Client: The target is a DUF3515 family protein from Actinomycetes: MSASLALAGCGAHGISVTLPDEAGSPACQSLTGLWPSTVGGFPARTVEPDSPAARAWGDPAIIAICGYPPPPPSTLECLSVNGVDWVVQPRSNGVQFTTYGRSPALDVLVPSAYAPEPLLLPAFSTVGAALPTTGRACS

The starting nanobody is: QVQLVETGGGLVQPGGSLRLSCTASGFTESFLFMTWYRQAPGKQRELVAVISNVGGRKNYTDSVRGRFTISRDNTKNMVYLQMNSLKPEDTAVYYCNVGSNRSWGQGTQVTVSS

Where do they meet?

Consultant: In the predicted complex, with each chain numbered sequentially rather than by an antibody scheme, the nanobody lies along target residues E77 to S80. Binder L32 and F33 hydrogen-bond through their backbones to E77, binder G99 pairs with the backbone of C78, and binder Y37 bonds to that of S80. Binder F33, L47, V50 and N59 cover a hydrophobic patch formed by target P116, P118 and L119. Structures and outcomes alike are computed, not measured, with each effect coming from a comparison of predicted interfaces.

Client: What does N101D in CDR3 do?

Consultant: It is a poorer predicted binder than the start. N101 rests against target L79 and S80, and its backbone bonds to S139. The mutant has no reliable pose, but aspartate is nearly the same shape as asparagine, so its negative charge is the likely problem.

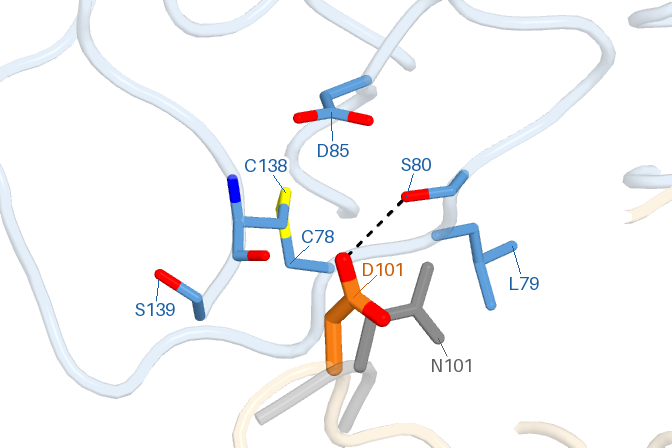
N101D near target L79, S80, D85 and S139, with the old side chain gray, the new one orange and target residues blue. Only one of the repeated predictions is pictured each time, with dashes for its possible hydrogen bonds; the text follows the consensus of the predictions, so the two can differ.

Client: And L32F in CDR1 together with G99S in CDR3?

Consultant: That is a large predicted loss. L32 fits against target P90 and V95, while G99 lies backbone to backbone with C78. Both mutations add bulk where space may be short, but the mutant's placement is uncertain and the pair alone cannot assign blame.

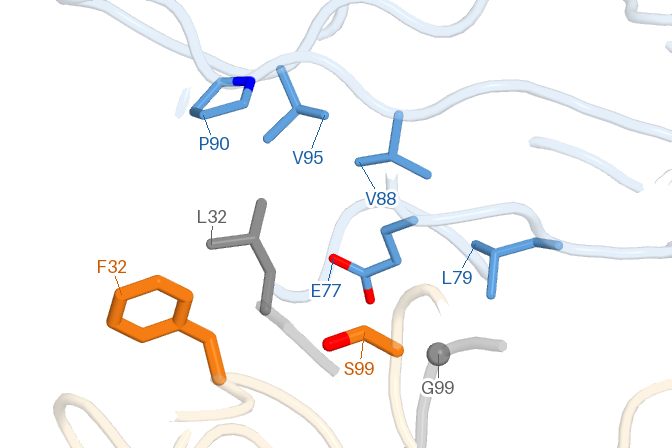
L32F and G99S laid onto the earlier pose, with target E77, L79, P90 and V95.

Client: How about N59F in CDR2?

Consultant: It ranks far worse. N59 lies against target P116 and L119, nonpolar neighbors that might seem to suit phenylalanine. No dependable pose emerges, so I can only infer that the ring is too large for this spot.

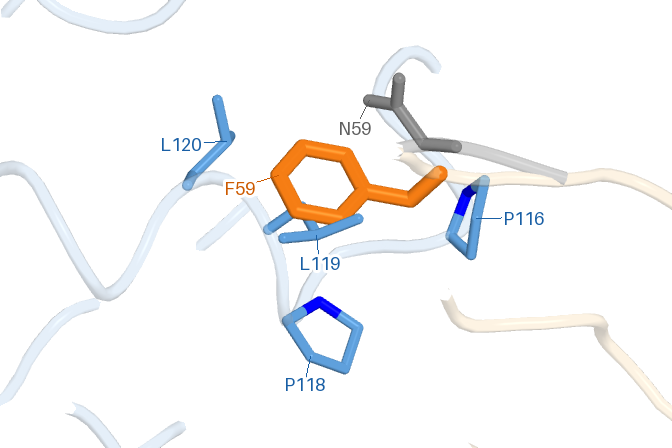
N59F laid onto the earlier pose, with target P116, P118, L119 and L120.

Client: What happens with R102E in CDR3?

Consultant: Predicted affinity falls. R102 only grazes target T75, C138 and S139, and the glutamate cannot be placed with confidence. With so little contact to lose, the new negative charge may be responsible, as suspected at position 101.

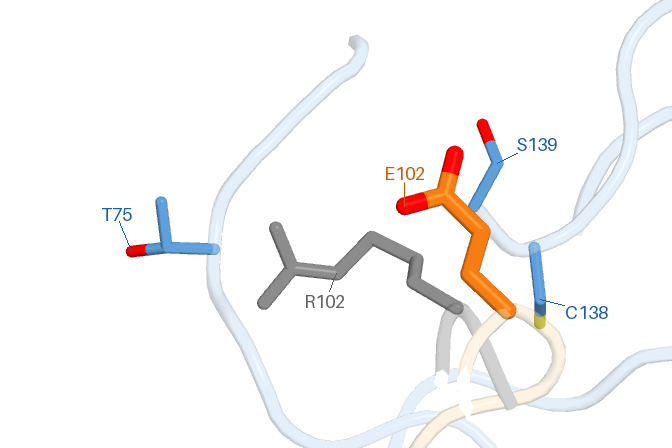
R102E beside target T75, C138 and S139.

Client: And L32F by itself?

Consultant: It underperforms in silico, though less severely than with G99S, which suggests the serine adds a cost of its own. The new contacts are uncertain, but a flat ring may fit target P90 and V95 less well than branched leucine does.

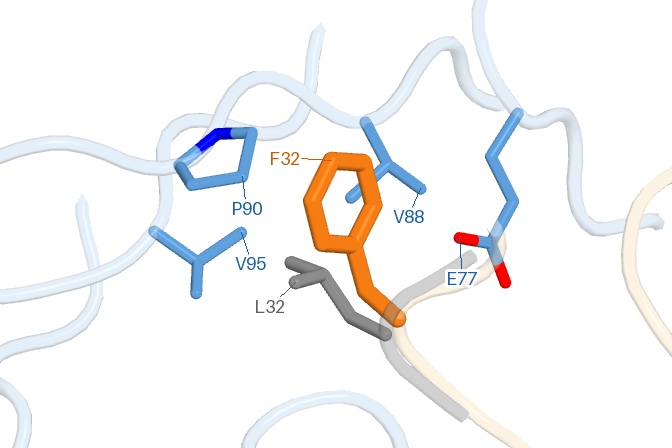
L32F among target E77, V88, P90 and V95.

Client: What about N101Q?

Consultant: It ranks about the same, so the start remains the running best. Glutamine gives up the packing on target L79 and S80 and the bond to S139, and only brushes C78, S80 and C138. Elsewhere, binder Q44 gains contact with target N82. The asparagine's particular contacts appear dispensable.

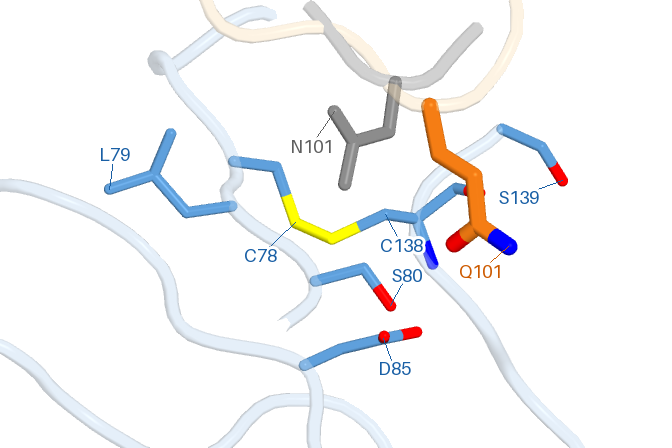
N101Q with target C78, L79, S80, C138 and S139.

Client: How does L32Y fare?

Consultant: It is a far poorer predicted binder, with no trustworthy pose. Tyrosine brings a ring and a polar hydroxyl to the place where leucine meets target P90 and V95. Both aromatic replacements lose, pointing to a nonpolar site with limited room.

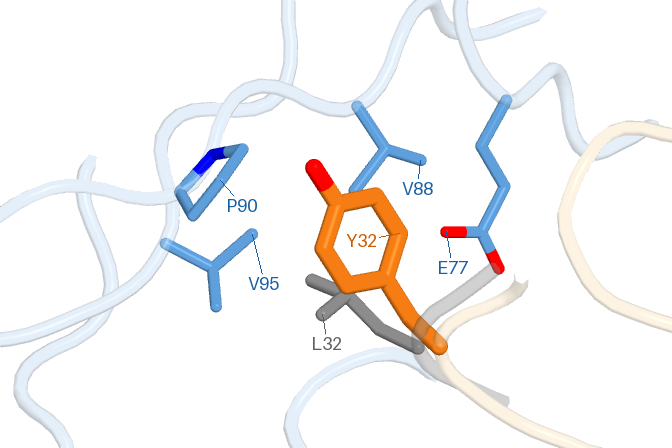
L32Y laid onto the earlier pose, with target E77, V88, P90 and V95.

Client: And F33N, next door in CDR1?

Consultant: Predicted affinity falls sharply. F33 presses against target P116 and P118, and aromatic rings generally pair well with prolines. The mutant's geometry is unresolved, but a small polar amide presumably cannot replace that surface.

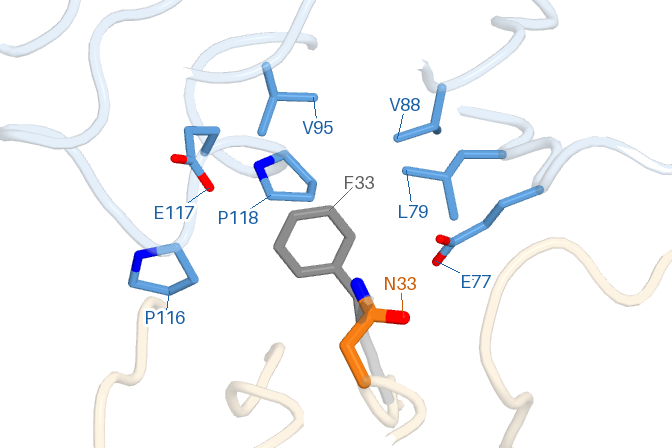
F33N laid onto the earlier pose, with target E77, P116, E117 and P118.

Client: What about F33M combined with S100I in CDR3?

Consultant: The pair ranks far worse and yields no convincing pose. Methionine is hydrophobic but lacks the ring that meets the target's prolines, while isoleucine enlarges a residue that only skims target C78. Either mutation, or both, could be responsible.

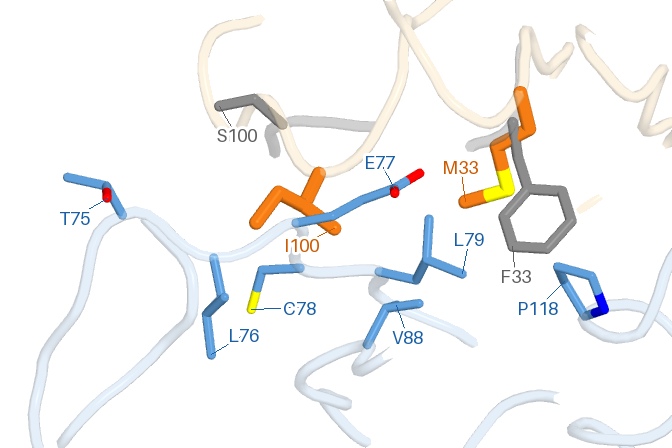
F33M and S100I laid onto the earlier pose, with target E77, C78, L79 and P118.

Client: What do G55D and K58T do together in CDR2?

Consultant: They give a predicted gain, and this mutant becomes the running best. Position 55 has no lasting target contact before or after, and position 58 stays in faint contact with target P116. Between them, binder R57 shifts its hydrogen bond from the backbone of target A115 to that of S112. The loop may settle differently, but neither mutation can be credited alone.

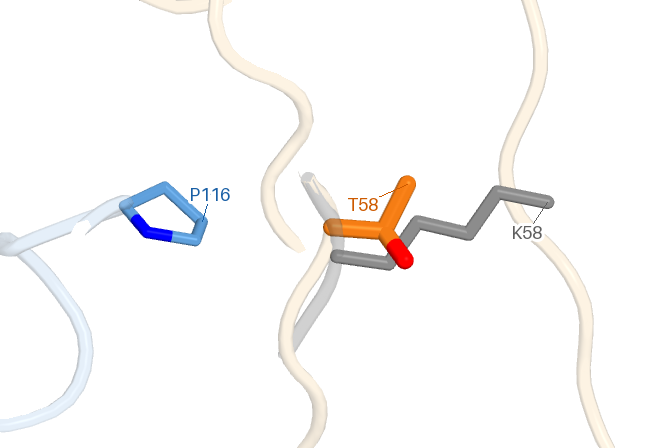
K58T beside target P116.

Client: With those two in place, what about G99F?

Consultant: It underperforms badly in silico. Glycine has no side chain, which probably lets its backbone come close enough to bond with target C78. The mutant's pose is unreliable, but a ring would plausibly block that approach, in line with the apparent cost of serine here.

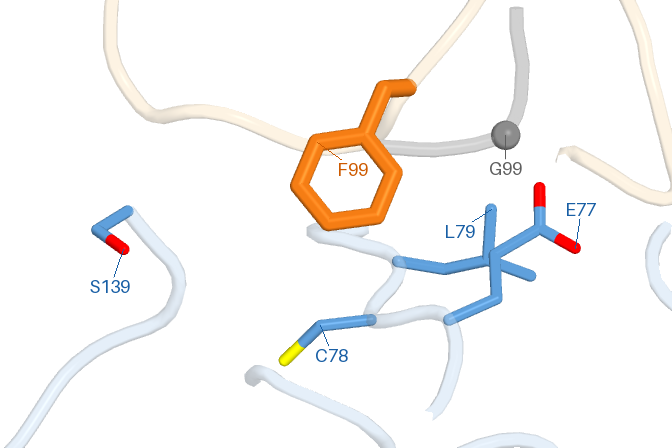
G99F with target E77, C78, L79 and S139.

Client: And S52L in CDR2?

Consultant: That is a large predicted loss. S52 makes no consistent contact with the target and the leucine cannot be placed reliably, so the contacts do not explain it. The larger side chain might disturb the loop.

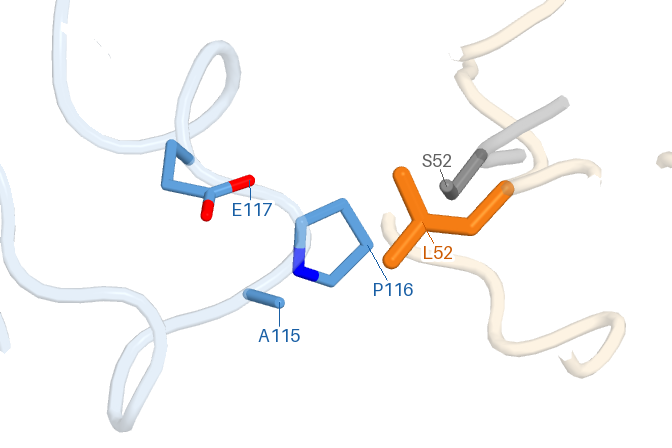
S52L near target A115, P116 and E117.

Client: What does N101A do?

Consultant: It outperforms the running best in silico and is carried forward. Where asparagine meets target L79, S80 and S139, alanine nestles against C78 and L79 and forms a backbone-to-backbone hydrogen bond with C78. Binder R57 meanwhile loses its bond to target S112. Given the loss with aspartate and the tie with glutamine, I infer that a small, uncharged residue lets CDR3 pair more closely with the target strand.

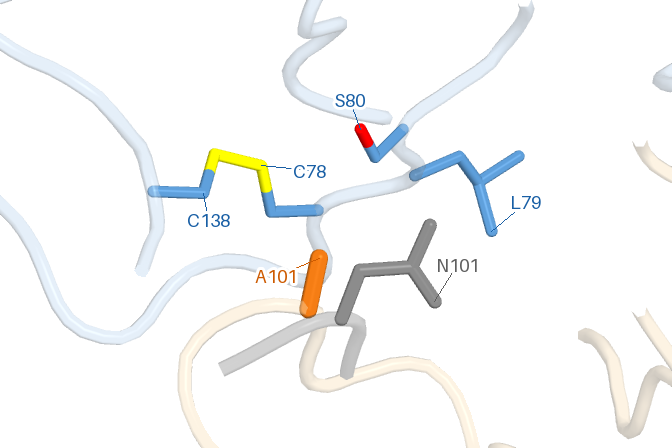
N101A with target C78, L79, S80 and C138.

Client: How about T28I in CDR1?

Consultant: It ranks far worse. Neither threonine nor isoleucine keeps contact with the target, yet binder F33 loses the packing it has by now on target F97, and binder A101 loses its packing on C78 and L79. The effect seems indirect, perhaps through a change in the shape of CDR1.

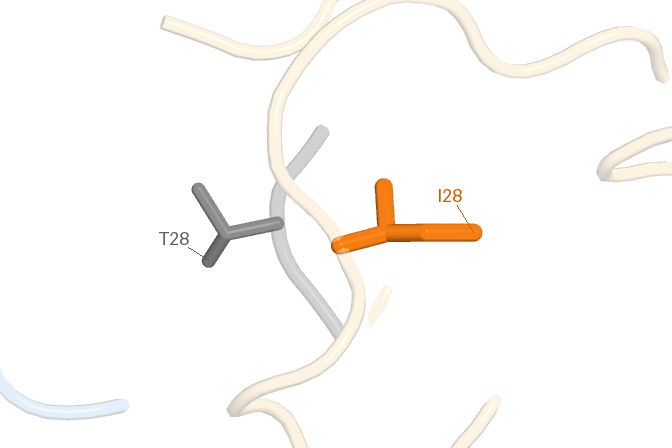
T28I, with no target residue close enough to be drawn.

Client: And F31Y in the same loop?

Consultant: Predicted affinity is essentially unchanged, and the mutation is not kept. F31 leans on target L76 and E77. Tyrosine keeps the E77 contact and bonds to the backbone of T75, but no longer packs against L76, which looks like an even trade.

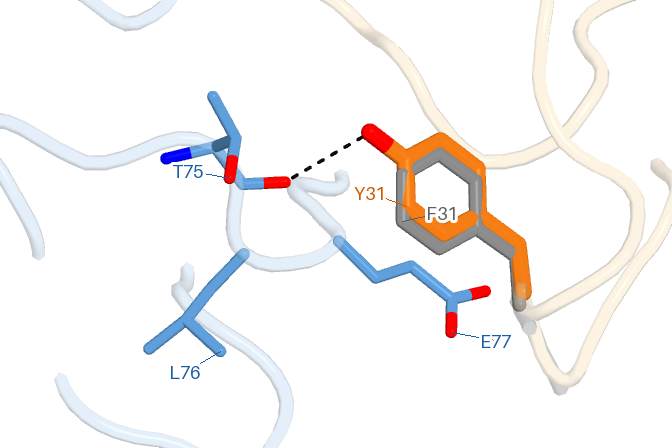
F31Y beside target T75, L76 and E77.

Client: What happens with R102G?

Consultant: It is a better predicted binder and becomes the running best. In the design it replaces, R102 bonds to the backbones of target S74 and L76 and rests on C138. Glycine gives those up, with only light contact to C138 and S139, while binder F33 gains packing on target E117. Removing the long side chain may let the nanobody seat better. Since glycine also removes the positive charge, glutamate's loss more likely reflects its own charge, though the backgrounds differ.

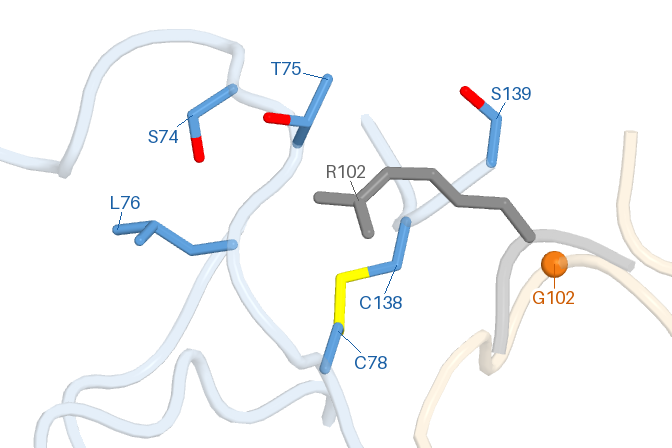
R102G with target S74, L76, C138 and S139.

Client: Which design comes out best overall?

Consultant: The one carrying G55D, K58T, N101A and R102G, which ranks far better than the start and has a confidently predicted interface: QVQLVETGGGLVQPGGSLRLSCTASGFTESFLFMTWYRQAPGKQRELVAVISNVDGRTNYTDSVRGRFTISRDNTKNMVYLQMNSLKPEDTAVYYCNVGSAGSWGQGTQVTVSS

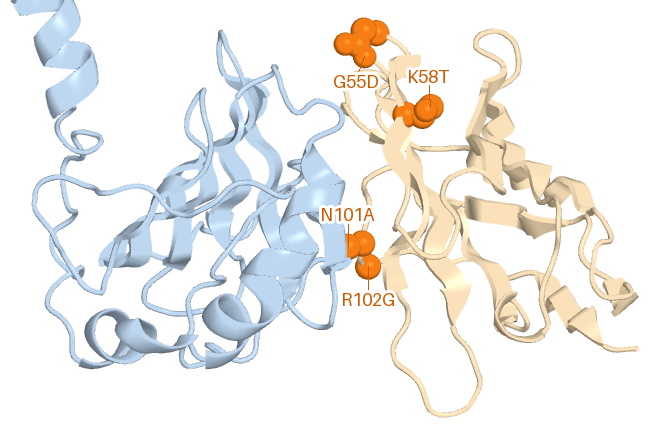
The whole final complex, with the target pale blue, the binder pale orange and the side chains that differ from the start as orange spheres.

Client: So what does this target want from a binder?

Consultant: The predictions favor close backbone pairing with target C78, through glycine at binder position 99 and alanine at 101, followed by glycine at 102. They favor leucine at 32 against target P90 and V95, and phenylalanine at 33 against target F97 and P116 to P118. Binder L47, V50 and N59 cover the rest of that hydrophobic patch, and Y37 bonds to target S80, though of these only N59 is varied. Position 31 accepts phenylalanine or tyrosine, and D55 with T58 is favored as a pair.

They disfavor aromatic rings at binder positions 32, 59 and 99, a small polar residue at 33, and acidic side chains at 101 and 102. They also argue against larger hydrophobic residues at 28 and 52, even though the original residues there make no steady contact with the target.